The target is a sporulation and cell division repeat protein from Enterobacterales, or possibly one domain of it. Its binding site consists mostly of loops, with contributions from strands and helices.

Target sequence: MEPPKPKVEAPPAPKPEPKPVVEEKAAPTGKAYVVQLGALKNADKVNEIVGKLRGAGYRVYTSPSTPVQGKITRILVGPDASKDKLKGSLGELKQLSGLSGVVMGYTPN

The binder is a nanobody, whose framework carries three variable loops, CDR1 to CDR3.

Starting sequence: QVQLVETGGGLVQPGGSLRLSCTASGFTSYYDPMTWYRQAPGKQRELVAVINHNGRDTNYTDSVRGRFTISRDNTKNMVYLQMNSLKPEDTAVYYCNVGLTPSWGQGTQVTVSS

Modelled complex:
């Protein structure tokens, strides 16, 4: 039951160099991130997903705030200061919602 | 429409403390998270702290972690930011926000200077 290993038959490609170690004062402070979980036209499904996510304690929003059947409603999770925390949530978010999300930067206007 | 009123700012010396308050009114939901942001002159508004609807999940930007504490009182529809060990780089106008609403209050000025 070993996890599947990638096909390894090509020689190892040169990897993009990882960023050099950063001493530098860490990543810019104050950035915010969200997960865009999905965009759906089914208002009842949006409300169901939002209910599950709120029940699990997630910071969830929709855009627009009231889903309208037949129109796109985007489901977002956040904001959060930690990109890694949001990335770590993607598995549970998919389990609860059925949607694969994407973490992206968020700048409040 | 959500209306947000921030209070509690002021002038303090480095190492001092302040407690900010935010009253939210209008169309707010128990399930909405609340967030503090700050904006120094010439900079973009940046996230400081966030708290989920029931107050149990919080996070902070690294520069304030361990010094600031966000909390909320859902019976009064308020959110607070306790700021300890203040530094000159904390100088900014502080804003609260509910959800990702585009509505903002006037903010409250915090100035940390010796």
């Amino acid at each position: 039951m070993e996890p599947p290993k990638p096909k390894v038959e090509a020689p190892p490609a040169p990897k993009p160099e990882p960023k050099p170690v950063v001493e530098e004062k860490a990543a810019p402070t104050g950035k915010a991130y969200v997960v865009q979980l999905g965009a759906l036209k089914n208002a009842d499904k949006v409300n169901e997903i939002v209910g599950k996510l709120r029940g699990a304690g997630y910071r969830v929003y929709t855009s627009p705030s009231t889903p309208v059947q037949g129109k796109i409603t985007r489901i977002l999770v956040g904001p959060d200061a930690s990109k890694d925390k949001l990335k770590g949530s993607l598995g549970e978010l998919k389990q609860l919602s059925g949607l694969s999300g994407v973490v992206m930067g968020y700048t409040p206007n | 429409q959500v209306q947000l009123v921030e209070t509690g700012g002021g002038l303090v010396q480095p190492g001092g403390s302040l407690r900010l308050s935010c009253t939210a009114s209008g169309f707010t939901s128990y399930y909405d998270p609340m967030t503090w942001y700050r904006q120094a002159p010439g900079k973009q508004r940046e996230l400081v702290a966030v708290i989920n609807h029931n107050g149990r999940d919080t996070n902070y930007t690294d520069s304030v972690r361990g010094r600031f504490t966000i909390s909320r009182d859902n019976t009064k529809n308020m959110v607070y930011l306790q700021m300890n060990s203040l530094k000159p780089e904390d100088t900014a106008v502080y804003y609260c926000n509910v959800g990702l609403t585009p509505s903002w209050g006037q903010g409250t000025q915090v100035t940390v200077s010796s």

All structures and binding outcomes here are computed predictions, not measurements. Residues are numbered sequentially along each chain, without an antibody numbering scheme. Edits are always to the binder, and each variant is built from and compared with the parent, the best design so far.

## Variant 1: positions 33 and 99

The edits are Pro33 to Trp in CDR1 and Gly99 to Val in CDR3. The proline rests against target Arg59 and Tyr61, and the glycine grazes that same tyrosine. The predicted interface after these edits is far less stable. No reliable pose emerges, so we can only infer that the larger side chains crowd the site. The starting design remains the parent.

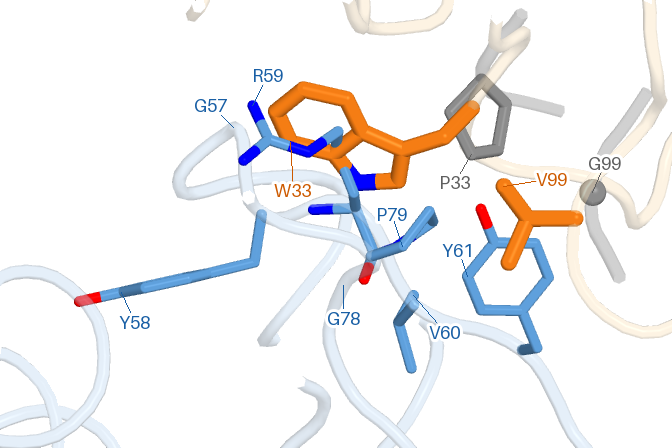
Pro33 to Trp and Gly99 to Val on the parent's pose near target Arg59 and Tyr61, with old side chains gray, new ones orange and target residues blue. Each close-up shows one of several predicted models, with close polar atoms joined by dashes; the text follows the consensus of the predictions, so the two can differ.

## Variant 2: positions 31, 57 and 99

Here we have Tyr31 to Phe, Asp57 to Asn and Gly99 to Lys. Tyr31 lies against target Arg54, Asp57 in CDR2 forms salt bridges with target Arg59 and Lys85, and Gly99 borders target Tyr61. The short version: much worse predicted binding. The binder's placement is uncertain. One possible cause is that a long, charged lysine fits poorly where glycine sits.

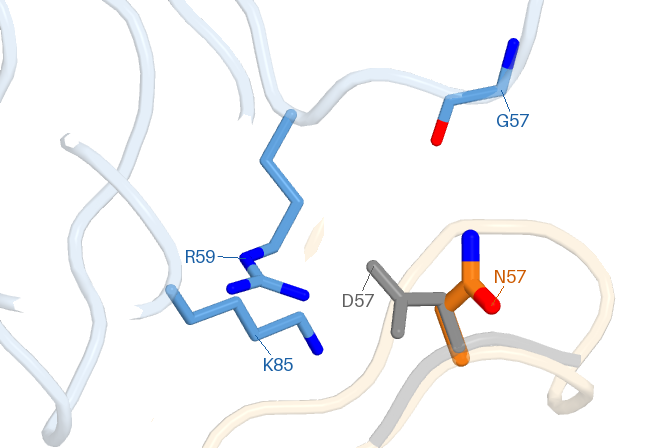
Asp57 to Asn on the parent's pose, near target Arg59 and Lys85.

## Variant 3: positions 50 and 99

Val50 to Leu accompanies Gly99 to Ser. The valine, in CDR2, contacts target Arg59 and Pro79, and the glycine skims target Tyr61. These edits are predicted to render the binder far less potent. Even such modest enlargements leave no dependable pose, suggesting little spare room at one or both positions.

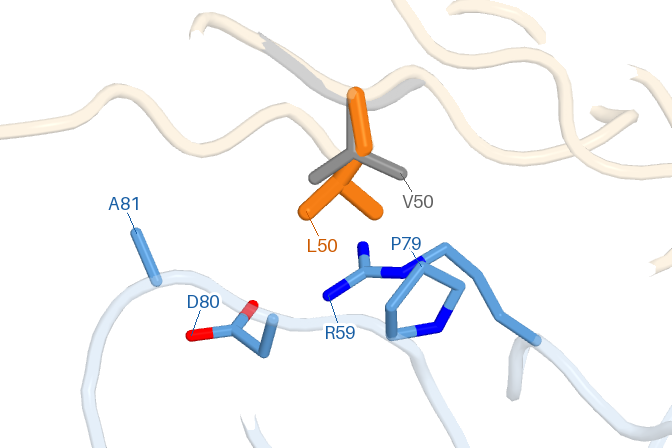
Val50 to Leu on the parent's pose, near target Arg59 and Pro79.

## Variant 4: positions 31, 52 and 59

Consider Tyr31 to Met, Asn52 to Pro and Asn59 to Asp. Tyr31 touches target Arg54. In CDR2, Asn52 hydrogen-bonds to the backbone of target Gly57, and Asn59 to target Asp80. The modelled interface is much less stable, with no clear arrangement. Proline cannot donate a hydrogen bond, and the new aspartate may repel target Asp80; either could contribute.

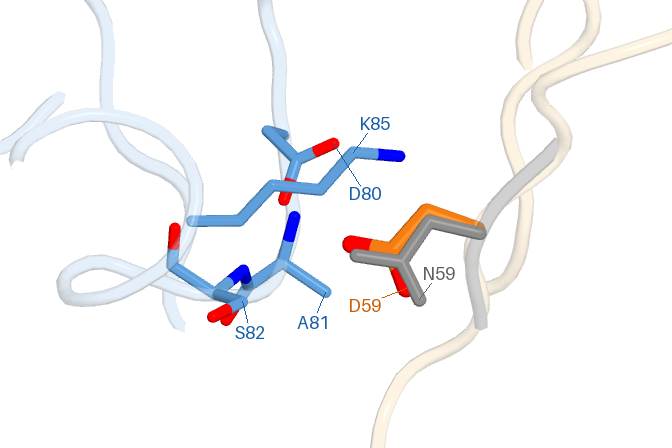
Asn59 to Asp on the parent's pose, near target Asp80 and Lys85.

## Variant 5: positions 33 and 99

Pro33 to Glu is paired with Gly99 to Val. Both old residues border target Tyr61, and the proline also meets target Arg59. In short, expected binding is far worse. Glutamate could in principle pair with that arginine, but no trustworthy pose appears. The valine, shared with variant 1, is a plausible culprit.

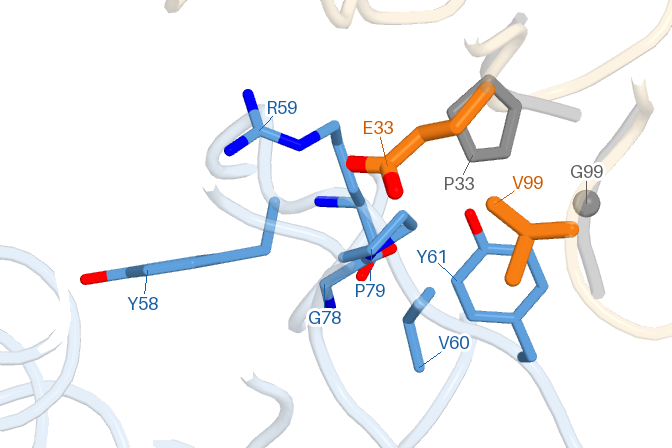
Pro33 to Glu and Gly99 to Val on the parent's pose, near target Arg59 and Tyr61.

## Variant 6: positions 52, 99 and 100

The edits are Asn52 to Gln, Gly99 to Ser and Leu100 to Phe. Asn52 bonds to target Gly57, while Leu100, next to the glycine, covers target Tyr61, Pro79 and Tyr106. Together they render the binder much less potent in the prediction, and its position is unresolved. Glutamine may overshoot the hydrogen bond, or serine may disturb CDR3.

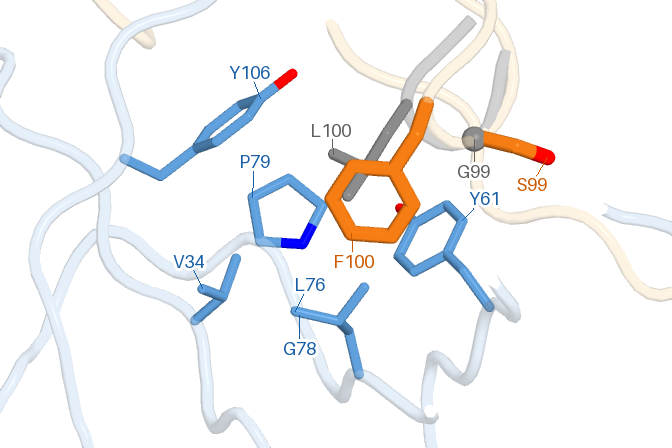
Leu100 to Phe and Gly99 to Ser on the parent's pose, near target Tyr61, Pro79 and Tyr106.

## Variant 7: positions 30, 52 and 101

Next come Tyr30 to Ser, Asn52 to Arg and Thr101 to Ser. Only Asn52 has steady contacts, with target Gly57 and Arg59. The computed interface is far less stable, and its geometry is uncertain. The new arginine would bring positive charge beside target Arg59, so repulsion is a reasonable guess.

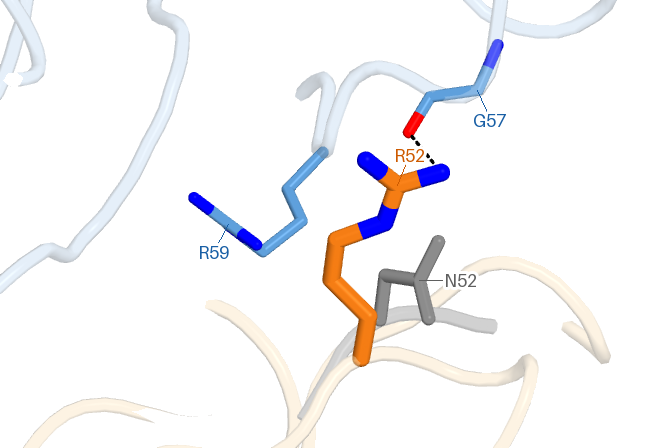
Asn52 to Arg, near target Gly57 and Arg59.

## Variant 8: positions 31, 35 and 53

This variant combines Tyr31 to Gln, Thr35 to Leu and His53 to Asp. Tyr31 and His53 lean on target Arg54, the histidine also meets target Gly57, and Thr35 grazes target Pro79. The short version: far weaker predicted binding. Without a reliable pose the cause is unclear, though losing both rings beside the arginine may matter.

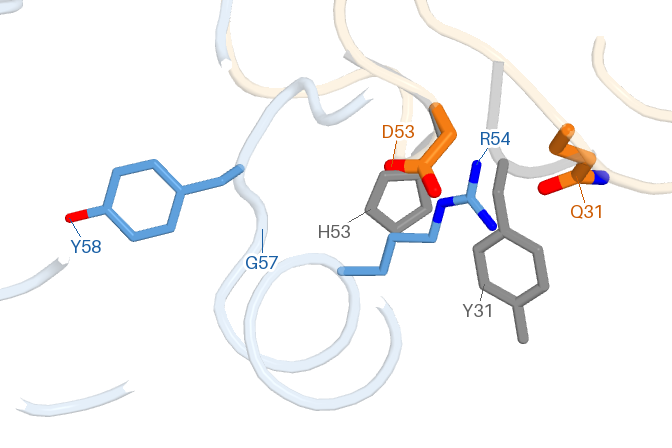
His53 to Asp and Tyr31 to Gln on the parent's pose, near target Arg54 and Gly57.

## Variant 9: positions 33 and 57

Pro33 to Gly removes the ring against target Arg59 and Tyr61, and Asp57 to Tyr replaces the charged partner of target Arg59 and Lys85. The pair is predicted to render the binder more potent, and this variant becomes the parent.

Gly33 only brushes target Arg59. Tyr57 lies against target Asp80 and hydrogen-bonds to it, while binder Asn59 loses its packing there but keeps its hydrogen bond. The salt bridges appear dispensable. Tyrosine offers both a broad ring and a hydroxyl, and glycine may let CDR1 relax, but their effects cannot be separated.

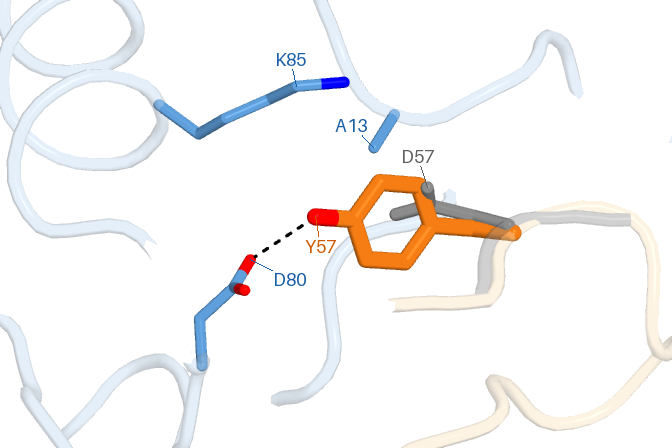
Asp57 to Tyr near target Asp80 and Lys85, with the old binder laid onto the new pose.

## Variant 10: positions 56 and 57

The edits are Arg56 to Asn and Tyr57 to Asn. The arginine has no lasting target contact, and the tyrosine engages target Asp80. The predicted interface is about as stable as before, so the parent stays. Asn57 hydrogen-bonds to target Lys85 and the backbone of target Gly57, and binder Asn59 again nestles against target Asp80. One set of polar contacts seems to compensate for another.

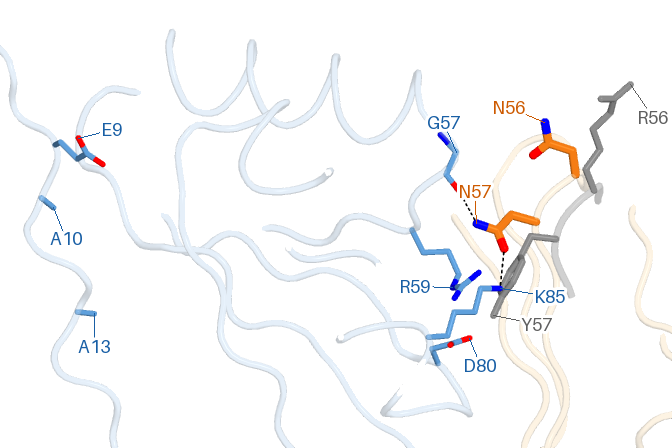
Tyr57 to Asn and Arg56 to Asn, near target Gly57, Asp80 and Lys85.

## Variant 11: positions 51, 99 and 100

Now take Ile51 to Trp, Gly99 to Ile and Leu100 to Phe. Ile51 skims target Arg59, and Gly99 skims target Tyr61 and Pro79. In this parent, Leu100 occupies a largely hydrophobic patch formed by target Val34, Tyr61, Leu76, Pro79 and Tyr106. In brief, modelled binding is far worse, with no settled pose. The loss of Gly99 is again suspect, since branched isoleucine needs room and restricts the backbone.

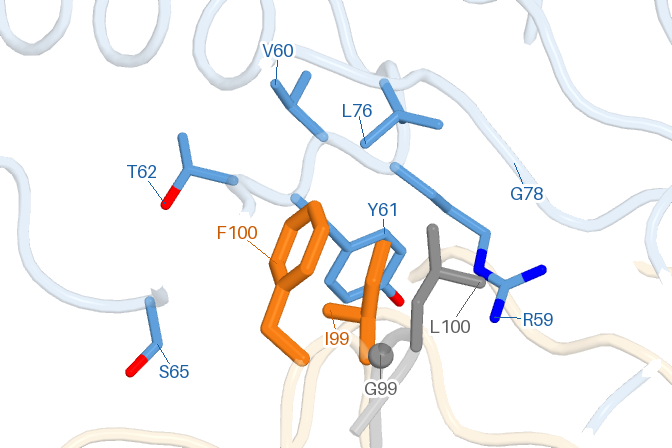
Leu100 to Phe and Gly99 to Ile on the parent's pose, near target Tyr61 and Leu76.

## Variant 12: positions 51, 98 and 100

Ile51 to Tyr comes with Val98 to Thr and Leu100 to Met. Ile51 and Val98 lightly touch target Arg59 and Tyr61, respectively, and Leu100 sits in the hydrophobic patch. These edits are expected to render the binder less potent. Yet the backbones of Tyr51 and Thr98 hydrogen-bond to target Arg59, and Met100 keeps leucine's partners while adding target Gly78. The contacts do not explain the decline.

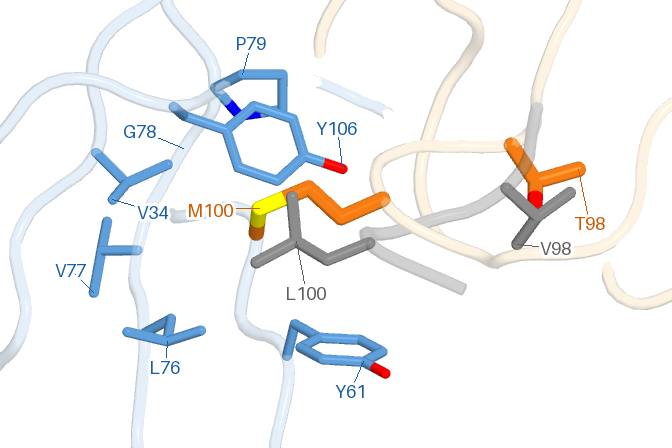
Leu100 to Met and Val98 to Thr, near target Tyr61, Gly78 and Tyr106.

## Variant 13: positions 50 and 54

The edits are Val50 to Arg and Asn54 to Met. The valine presses against target Arg59, while the asparagine has no steady target partner. The computed interface is much less stable, and no credible pose results. Arginine could both crowd and repel target Arg59. Alongside variant 3, this suggests that position 50 suits a compact side chain.

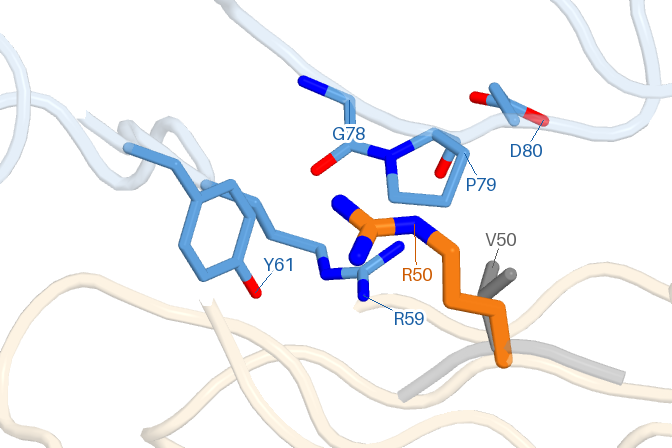
Val50 to Arg on the parent's pose, near target Arg59 and Pro79.

## Variant 14: positions 32, 35 and 54

Here Asp32 to Gly joins Thr35 to Arg and Asn54 to Trp. Asp32 brushes target Arg54, Thr35 hydrogen-bonds to target Arg59, and Asn54 makes no persistent contact. The short version: much worse expected binding, with placement unresolved. Exchanging a small hydrogen-bond partner of target Arg59 for a large positive one is a plausible cause.

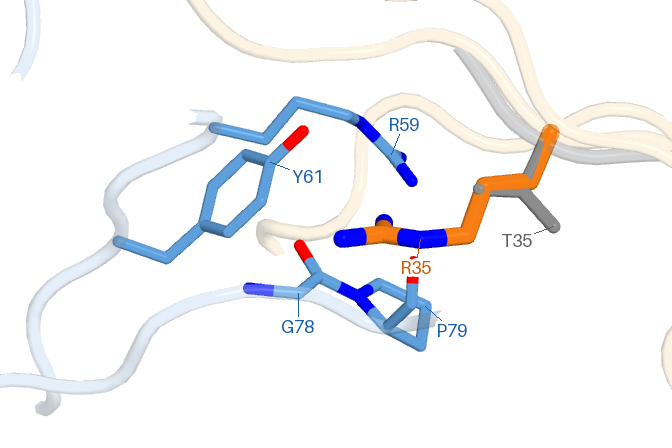
Thr35 to Arg on the parent's pose, near target Arg59 and Tyr61.

## Variant 15: positions 99 and 100

Gly99 to Leu and Leu100 to Ile both alter CDR3. The glycine grazes target Tyr61 and Pro79, and its neighbor covers the hydrophobic patch. The pair renders the binder far less potent in the prediction, without a dependable pose. Every replacement of Gly99 so far accompanies a large loss, suggesting a need for its small size or flexibility, although it is never edited alone.

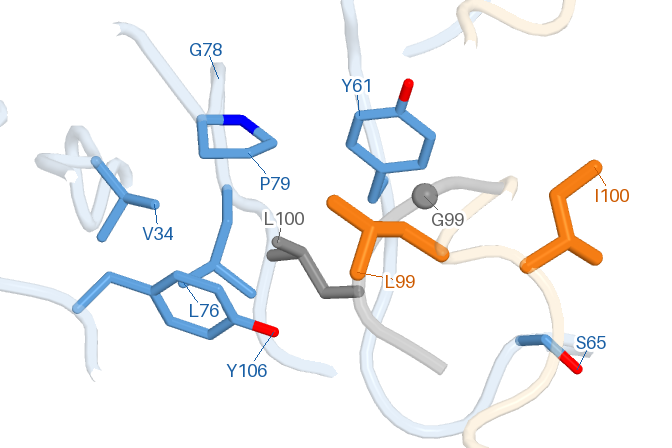
Leu100 to Ile and Gly99 to Leu on the parent's pose, near target Tyr61, Leu76 and Pro79.

## Variant 16: positions 54 and 59

Consider Asn54 to Met with Asn59 to Gly. Only Asn59 has a steady contact, its hydrogen bond to target Asp80. The modelled interface after these edits is far less stable. Met54 finds no lasting partner, and Gly59 merely skims target Lys85. The lost hydrogen bond is the likelier explanation, consistent with variant 4.

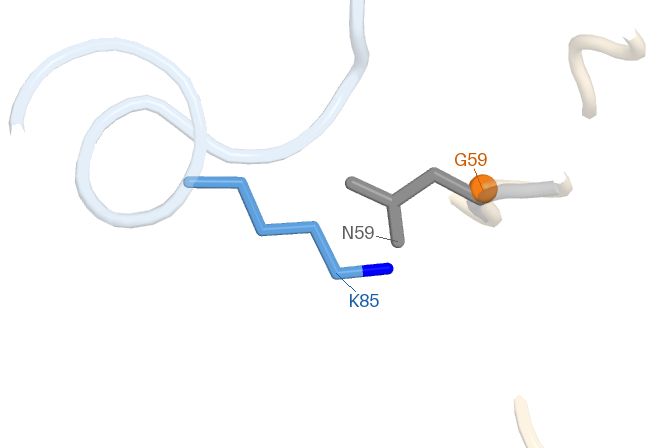
Asn59 to Gly near target Lys85, with the old binder laid onto the new pose.

## Variant 17: positions 30, 100 and 102

The edits are Tyr30 to Asp, Leu100 to Phe and Pro102 to Asn. Only the leucine, in the hydrophobic patch, steadily touches the target. In short, predicted binding is better, and all three edits pass into the new parent.

Phe100 retains leucine's partners and adds target Pro4 and Gly78, while Asp30 and Asn102 make no steady contact. The broad ring plausibly covers the patch more fully, though the other edits may help indirectly. Phe100 also appears in variants 6 and 11, so their losses probably involve its companion edits.

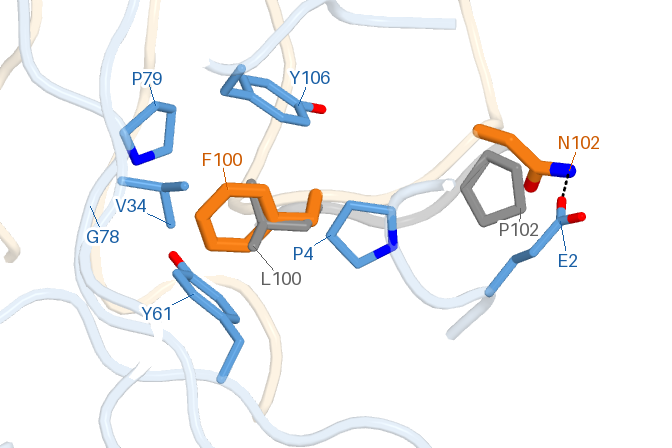
Leu100 to Phe and Pro102 to Asn, near target Pro4, Tyr61, Gly78 and Tyr106.

## Variant 18: positions 57 and 100

Tyr57 to Arg is paired with Phe100 to Glu. The tyrosine bonds to target Asp80 and now also touches target Lys85; the phenylalanine covers the patch. These edits are predicted to render the binder less potent, so the parent stays.

Arg57 instead meets target Gly57 and hydrogen-bonds to the backbone of target Ala56. Glu100 gains a hydrogen bond to target Tyr106 but loses target Pro4, Val34, Leu76 and Gly78. Among other shifts, the backbone of binder Gly99 loses a hydrogen bond to target Tyr61. A charged group probably suits this nonpolar patch poorly, though either edit could contribute.

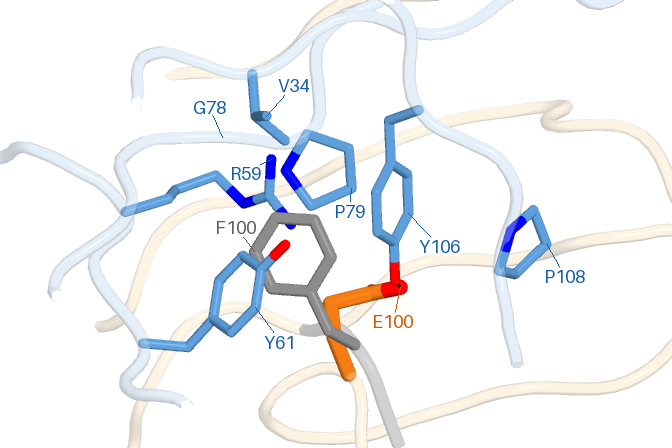
Phe100 to Glu, near target Val34, Tyr61, Pro79 and Tyr106.

## Variant 19: positions 31 and 101

Take Tyr31 to Leu and Thr101 to Ser. In this parent the tyrosine has no steady target contact, and the threonine just reaches target Met1. The predicted interface is more stable, and both edits are kept. Neither new residue steadily touches the target, and the backbone hydrogen bond from binder Gly99 to target Tyr61 disappears, so the contacts leave the gain unexplained.

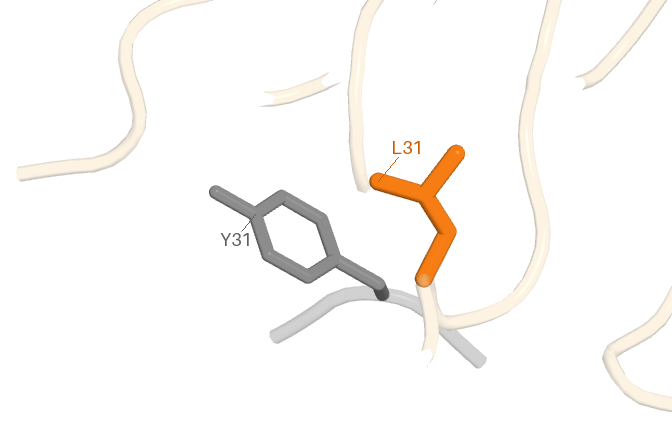
Tyr31 to Leu, with no target residue close enough to draw.

## What this target wants

Variant 19 is the best design overall, with far better predicted binding than the start. It carries Tyr30 to Asp, Tyr31 to Leu, Pro33 to Gly, Asp57 to Tyr, Leu100 to Phe, Thr101 to Ser and Pro102 to Asn.

Final sequence: QVQLVETGGGLVQPGGSLRLSCTASGFTSDLDGMTWYRQAPGKQRELVAVINHNGRYTNYTDSVRGRFTISRDNTKNMVYLQMNSLKPEDTAVYYCNVGFSNSWGQGTQVTVSS

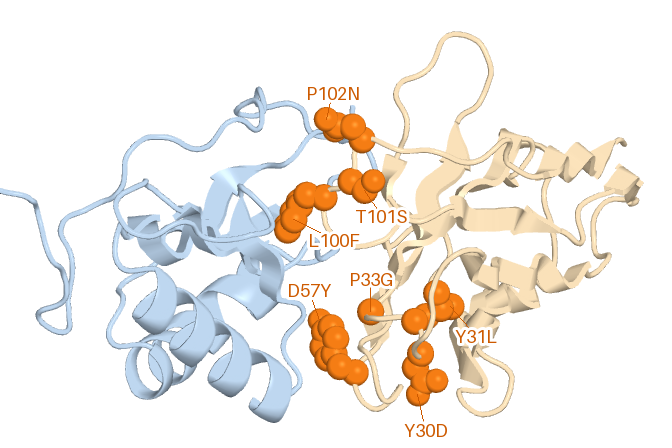
The final complex, with the target pale blue, the binder pale orange and side chains that differ from the start as orange spheres.

In CDR3, the predictions favor a hydrophobic side chain at position 100, with phenylalanine in the best design covering target Val34, Tyr61, Leu76, Gly78, Pro79 and Tyr106. Beside it, they favor glycine at 99.

Around target Arg59, they favor compact, neutral binder residues: Thr35 for a hydrogen bond, Val50 for packing, and Asn52, which also bonds to the backbone of target Gly57. Near target Asp80 and Lys85, they favor neutral hydrogen-bonding side chains, with asparagine at 59 and tyrosine or possibly asparagine at 57. Binder Asp32 supplies a salt bridge to target Arg54 and a hydrogen bond to target Tyr61.

The framework also carries the interface, though no variant tests it. Binder Glu46, Leu47, Thr61 and Ser63 hold the loop around target Gly30, while binder Tyr37 and Trp104 rest on target Pro108.

Because the edits always come in groups, rules for single positions remain inferences. Within that limit, the predictions favor binders that avoid any side chain at 99, charge at 100, added bulk or positive charge at 35, 50 and 52, and loss of the hydrogen bond from Asn59 to target Asp80.